# Designing a minibinder against a Rahnella lipoprotein

The target is a putative T6SS immunity periplasmic lipoprotein from Rahnella.

Target sequence: MNKFILGYVIFLTGCLGDKIPWSTAEIKQDGKNVCVFPPKIDNNYVYERLKIQKSGSKTEFAVYISERVSAKEKCLPLMGFKFTPGEEYNVSFSVINTVNGKRDFYSANFINSY

Starting binder sequence: QQREALAGFTWRFRKRGNAIQATATDPNGTRYIAEFSSPKAVRYFRRLKAAFRRGDFAAFEKIAREFRADFPELDDLLKTPFVFDRDEDDDQ

Predicted structure:
Amino acid sequence: MNKFILGYVIFLTGCLGDKIPWSTAEIKQDGKNVCVFPPKIDNNYVYERLKIQKSGSKTEFAVYISERVSAKEKCLPLMGFKFTPGEEYNVSFSVINTVNGKRDFYSANFINSY
Amino acid sequence: QQREALAGFTWRFRKRGNAIQATATDPNGTRYIAEFSSPKAVRYFRRLKAAFRRGDFAAFEKIAREFRADFPELDDLLKTPFVFDRDEDDDQ
Repeated sequence: MNKFILGYVIFLTGCLGDKIPWSTAEIKQDGKNVCVFPPKIDNNYVYERLKIQKSGSKTEFAVYISERVSAKEKCLPLMGFKFTPGEEYNVSFSVINTVNGKRDFYSANFINSY
Repeated sequence: QQREALAGFTWRFRKRGNAIQATATDPNGTRYIAEFSSPKAVRYFRRLKAAFRRGDFAAFEKIAREFRADFPELDDLLKTPFVFDRDEDDDQ
């Protein structure tokens, strides 16, 4: 019996996230500066809302943004939120297409190693 | 750099249920509403407001340091110049 095959199947079935309409956000980090952004997005999208929650915590940080910040040109505006070193966070956000009103959702888990 | 993103804003703080809400508008007219949901943070906020109203600046600074120590994620936001909204703007 090949353990690789069983592990591969278990890993695939553990990806319950493919039932959620979330796309995966990208994260670029330059020291303490963290940029969260949608990787494949056009000029018509603006940020609408974000949420950050530390794993294992019921506390929640949210930012609501008047629809003027380009999601192609700018990082998600974290408005001073700091990721504590060694802690894991879920970051999620929505963008809205200014031409047709379509809303798309992104998320990523992030562990700050700095 | 996040600290730089906060530069020049005056944040207006108020209580909304079990959350603290901070609002600001940048020079381009973009409005930001930041909200932190925590009963403990709300208790710090109420104590800060009370100390400010009675003019007890030593207590205010002590409470502010404790607040930032308990919520390191908010350290930069809590160091910005901010004003309290009027009491009638807080929800209860």

All structures and binding outcomes here are computed predictions, and none has been tested by experiment.

## 1. Q1K + T30Y

Binder loop residues Q1 and T30 rest against target N33 and R68, respectively. Is Q1K + T30Y predicted to outperform the starting design at binding?

Prediction: No, it underperforms badly, leaving the starting design as the incumbent. No reliable bound arrangement emerges. The added charge or the bulky ring may be responsible, but their effects cannot be separated.

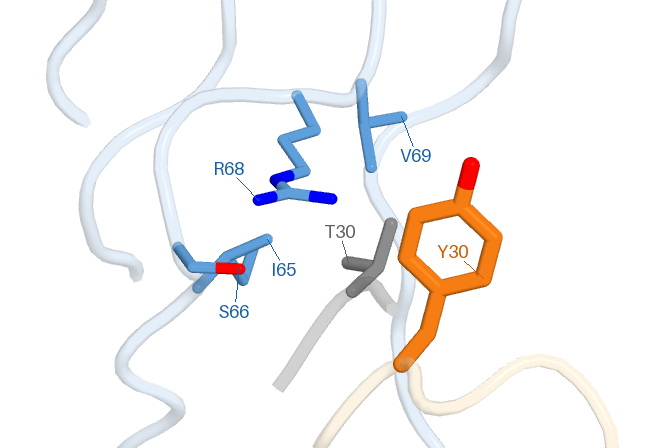
T30Y overlaid on the earlier pose, with the old side chain gray, the new one orange, and target I65, S66, R68 and V69 blue. Here and below, any dashes link polar atoms that lie close in one sampled model; the discussion ignores those that don't recur across predictions.

## 2. I33T + A34E

In binder strand 3, I33 meets target Y64 through backbone hydrogen bonding and packing, while A34 touches target F61. Does I33T + A34E make the modeled binder less effective?

Prediction: Yes, far less effective. The binder cannot be placed with confidence. Both changes add polarity, which probably suits these aromatic neighbors poorly.

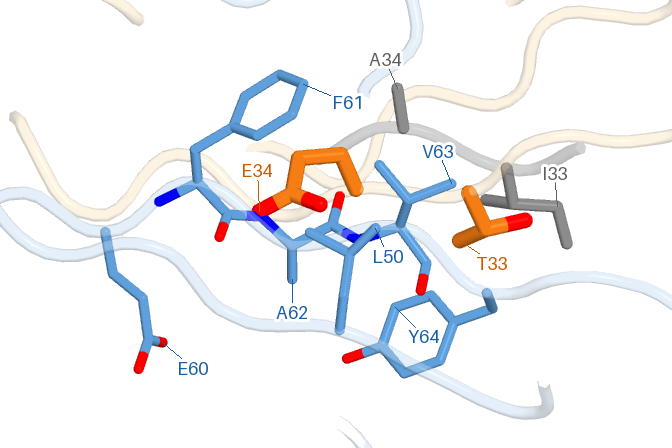
I33T + A34E overlaid on the earlier pose, near target F61, V63 and Y64.

## 3. Q2N

Q2, in binder helix 1, only grazes target V34, L78, G80 and F81. Is Q2N expected to enhance or reduce affinity?

Prediction: Neither, and the incumbent stays. The shorter amide makes no lasting target contact, suggesting that the glutamine contributes little.

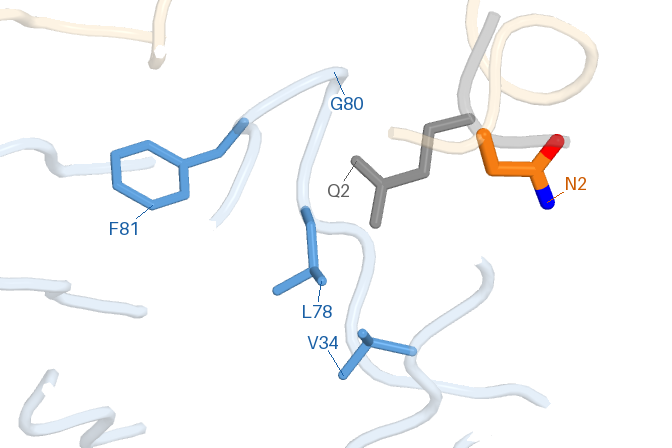
Q2N beside target V34, L78, G80 and F81.

## 4. A34V

The methyl group of A34, in binder strand 3, lies against target F61. What happens to predicted binding with A34V?

Prediction: It likely goes up, and this variant becomes the incumbent. Valine keeps the F61 contact and also reaches target V63 and M79. Its branched, strand-friendly side chain probably fills hydrophobic space that alanine leaves empty.

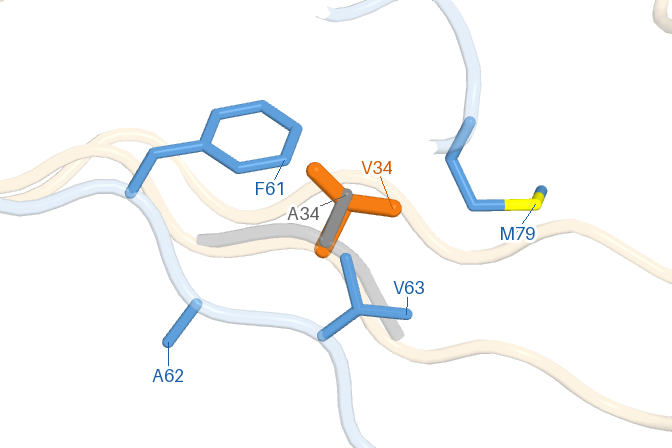
A34V beside target F61, A62, V63 and M79.

## 5. L74Y

L74, in binder helix 4, also leans on target F61. Is L74Y a predicted gain or loss for binding?

Prediction: Seemingly a loss. Tyrosine touches target F61 and F81, but binder F36 loses its packing against target T59 and F61. The larger ring may gain its contact at a neighbor's expense.

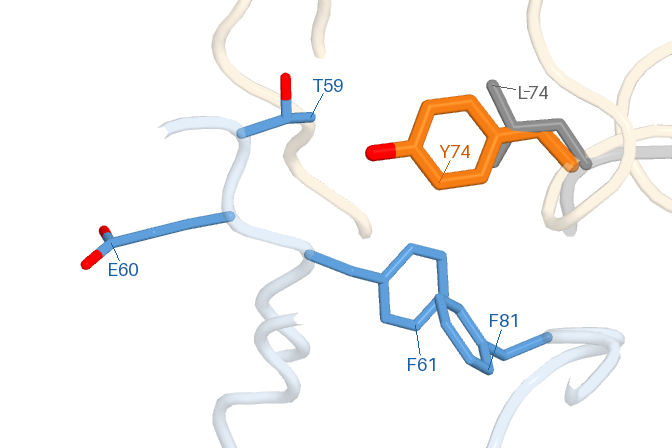
L74Y beside target T59, E60, F61 and F81.

## 6. L6Y + V34I

L6, in binder helix 1, covers target M79 and G80, while binder V34 meets target F61, V63 and M79. Is L6Y + V34I expected to outperform the incumbent?

Prediction: No, it underperforms. Both positions keep their partners, and Y6 adds hydrogen bonding to the backbone of target M79 and G80. These contacts do not explain the decline, though either larger side chain might crowd the site.

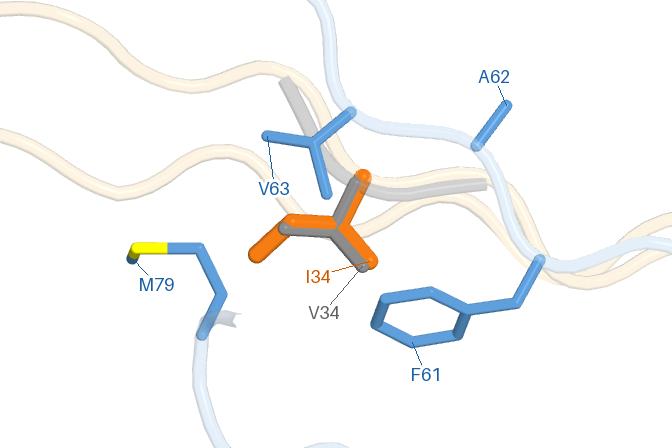
V34I beside target F61, A62, V63 and M79.

## 7. A24I + E35I

A24, in binder strand 2, brushes target M79, and E35, in strand 3, pairs its backbone with target A62. Does A24I + E35I make the modeled binder less effective?

Prediction: Yes, much less effective. No dependable complex forms. Isoleucine can make the same backbone bonds, so added bulk or the loss of glutamate's side chain may be the cause.

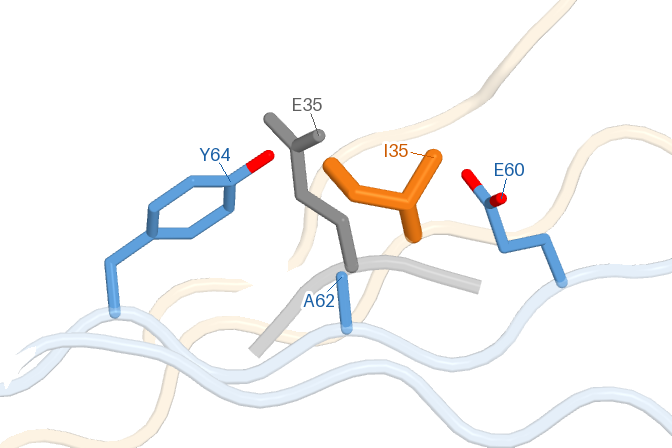
E35I overlaid on the earlier pose, near target E60, A62 and Y64.

## 8. E35D + E73S

Binder E35 pairs with target A62. In binder helix 4, E73 forms a salt bridge with target K54, nestles against F81, K82 and Y89, and hydrogen-bonds to Y89 and the K82 backbone. Is E35D + E73S expected to enhance or reduce affinity?

Prediction: A sharp reduction is expected. The binder's placement becomes uncertain. Serine lacks the charge and reach for the salt bridge, a plausible cause, although E35D may contribute.

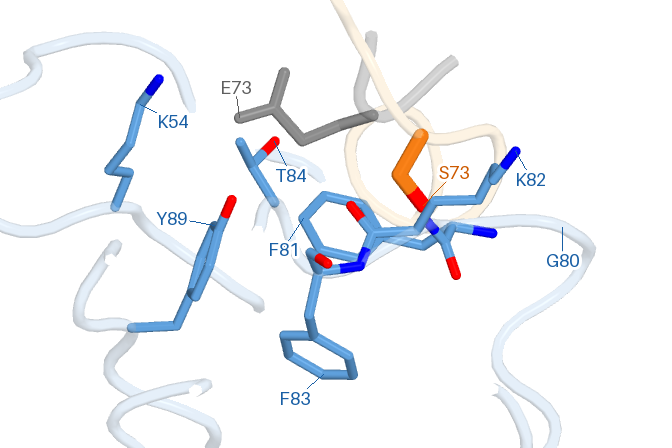
E73S overlaid on the earlier pose, near target K54, F81, K82 and Y89.

## 9. E35Y + E73V

Binder E35 bonds to the backbone of target A62, and binder E73 engages target K54, F81, K82 and Y89. What happens to predicted binding with E35Y + E73V?

Prediction: It likely falls steeply. Modeling yields no trustworthy complex. Valine cannot replace glutamate's polar side-chain interactions, but the accompanying change again prevents assigning blame.

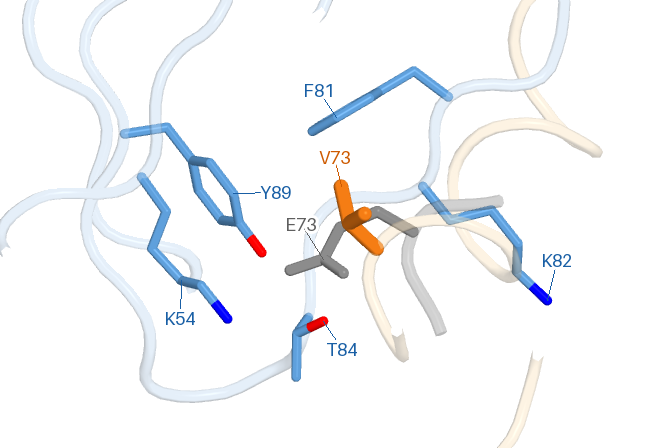
E73V overlaid on the earlier pose, near target K54, F81, K82, T84 and Y89.

## 10. I33L

Binder I33 lies against target Y64 and pairs with its backbone. Is I33L a predicted gain or loss for binding?

Prediction: Seemingly a wash, so the incumbent keeps isoleucine. Leucine preserves both interactions, suggesting that either nonpolar shape suits the tyrosine.

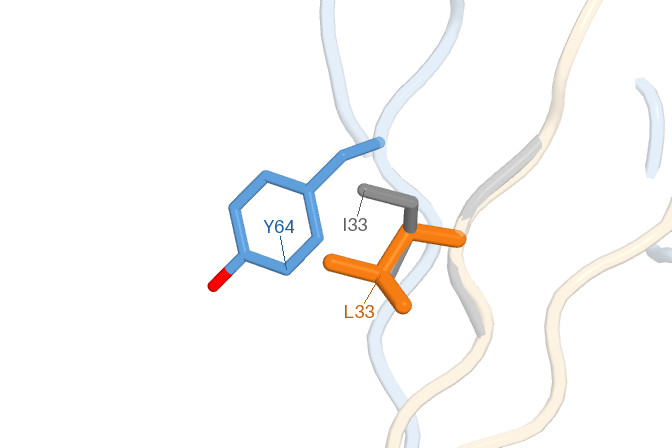
I33L beside target Y64.

## 11. E35F + D75Y

Binder E35 pairs with target A62, while D75, in binder helix 4, forms a salt bridge with target K82. Is E35F + D75Y predicted to outperform the incumbent?

Prediction: No, it underperforms by a wide margin. No convincing bound structure results. Each change trades an acid for an aromatic ring, and the lost pairing with K82 may be part of the cost.

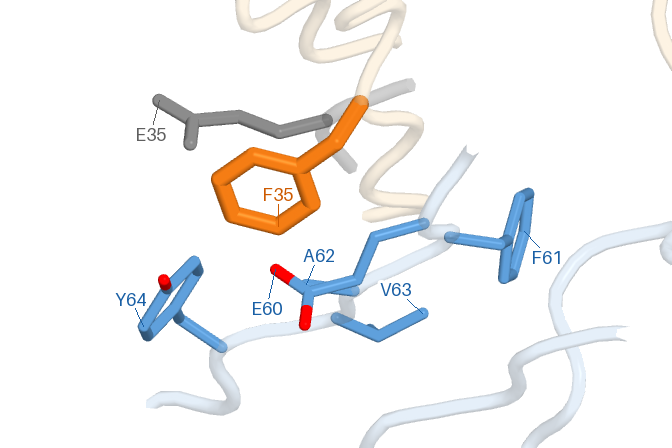
E35F overlaid on the earlier pose, near target E60, A62 and Y64.

## 12. V34R

Binder V34 sits among target F61, V63 and M79. Does V34R make the modeled binder less effective?

Prediction: Yes, far less effective. The binder finds no reliable position. A long, charged arginine probably fits poorly in this hydrophobic patch, consistent with the decline of the earlier variant containing A34E.

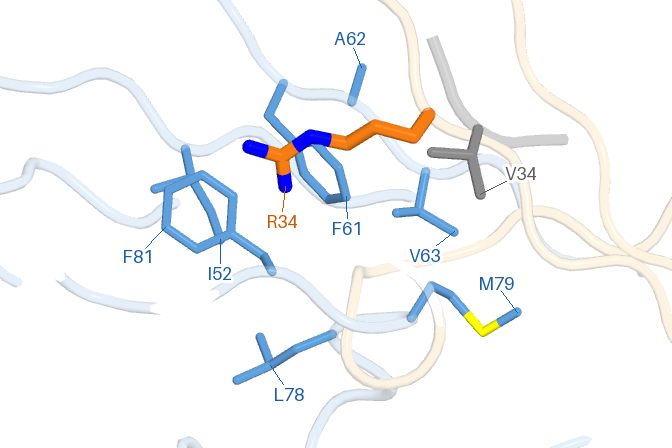
V34R overlaid on the earlier pose, near target F61, V63, M79 and F81.

## 13. R3N + K15R

Neither R3, in binder helix 1, nor K15, in strand 1, touches the target consistently in the incumbent. Is R3N + K15R expected to enhance or reduce affinity?

Prediction: It is expected to enhance affinity, and both changes join A34V in the incumbent. Neither new residue makes a lasting target contact, so the reason is unclear. In the starting design R3 lies near target K82, hinting at relief of charge repulsion, but neither change is tested alone.

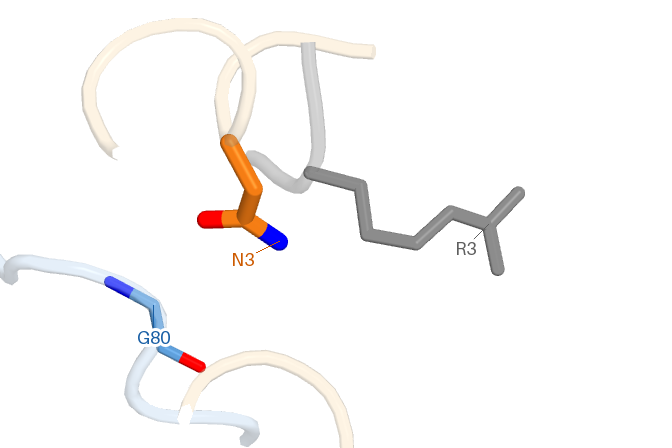
R3N beside target G80.

## 14. Y44L

Y44, in binder helix 2, has no persistent contact with the target. What happens to predicted binding with Y44L?

Prediction: It likely goes down. Leucine makes no stable target contact either, while binder A5 newly touches target M79. The contacts leave the loss unexplained, though tyrosine may support the binder's own fold.

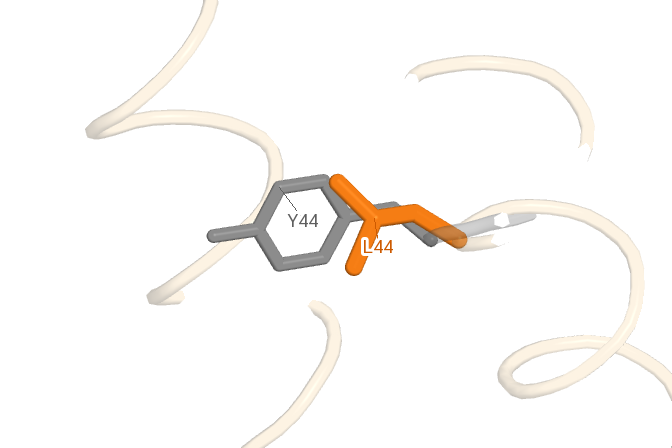
Y44L, with no target residue close enough to draw.

## 15. S37M

S37, in binder strand 3, pairs its backbone with target E60. Is S37M a predicted gain or loss for binding?

Prediction: Seemingly a loss. The backbone pairing survives and binder T30 gains contact with target E67, so the contacts offer no clear cause. This end of the strand may prefer a small, polar residue.

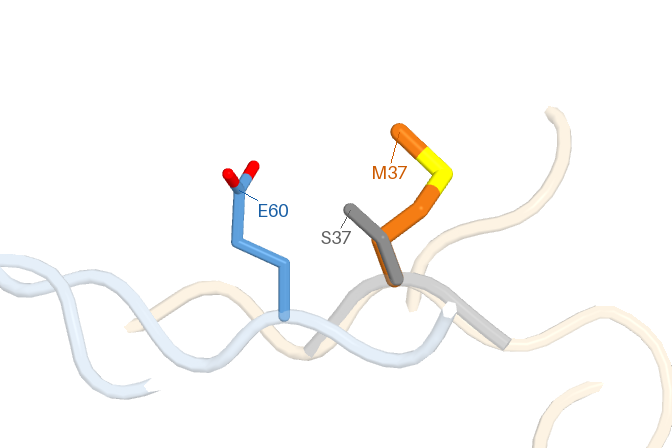
S37M beside target E60.

## 16. D75Q

Binder D75 forms a salt bridge from helix 4 to target K82. Is D75Q predicted to outperform the incumbent?

Prediction: No, it underperforms. Neutral glutamine loses the salt bridge and holds no other target contact, suggesting that this position needs negative charge rather than polarity alone.

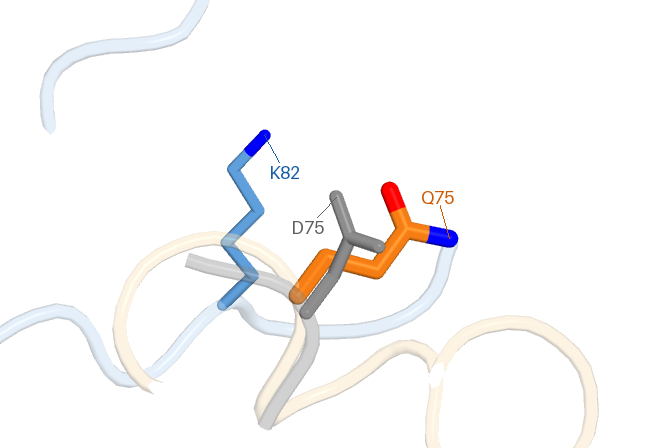
D75Q beside target K82.

## What the target wants from a binder

The best design carries R3N + K15R + A34V. It has a confidently modeled interface and is predicted to bind far better than the starting design.

Final binder sequence: QQNEALAGFTWRFRRRGNAIQATATDPNGTRYIVEFSSPKAVRYFRRLKAAFRRGDFAAFEKIAREFRADFPELDDLLKTPFVFDRDEDDDQ

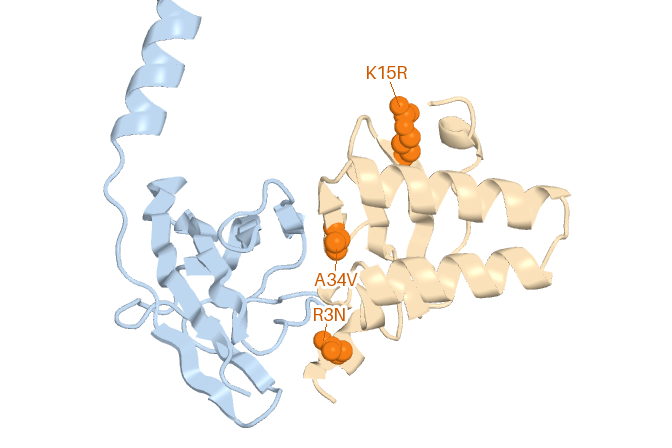
The final complex, with the target pale blue, the binder pale orange and the side chains that differ from the start as orange spheres.

The predictions favor a binder strand, residues 31 to 37, that pairs its backbone with the target between E60 and E67. Beside it, binder L6, W11, Y32, V34, F36 and L74 cover the hydrophobic surface around target F61, V63 and M79. Position 34 does best with a modest nonpolar side chain, valine among those tried. Position 33 accepts isoleucine or leucine, and position 37 prefers serine to methionine.

They also favor acidic side chains on binder helix 4, with E73 facing target K54 and Y89, and D75 and D76 facing target K82. Of these acids, only D75 is tested alone. R3N + K15R helps as a pair, for uncertain reasons.

The predictions argue against putting charge at binder position 34, neutralizing the helix 4 acids, enlarging L74 to tyrosine or replacing Y44 with leucine. Every variant altering E35 fares far worse, though always alongside another change. Extra contacts alone are a poor guide, since several variants gain them and still lose predicted affinity.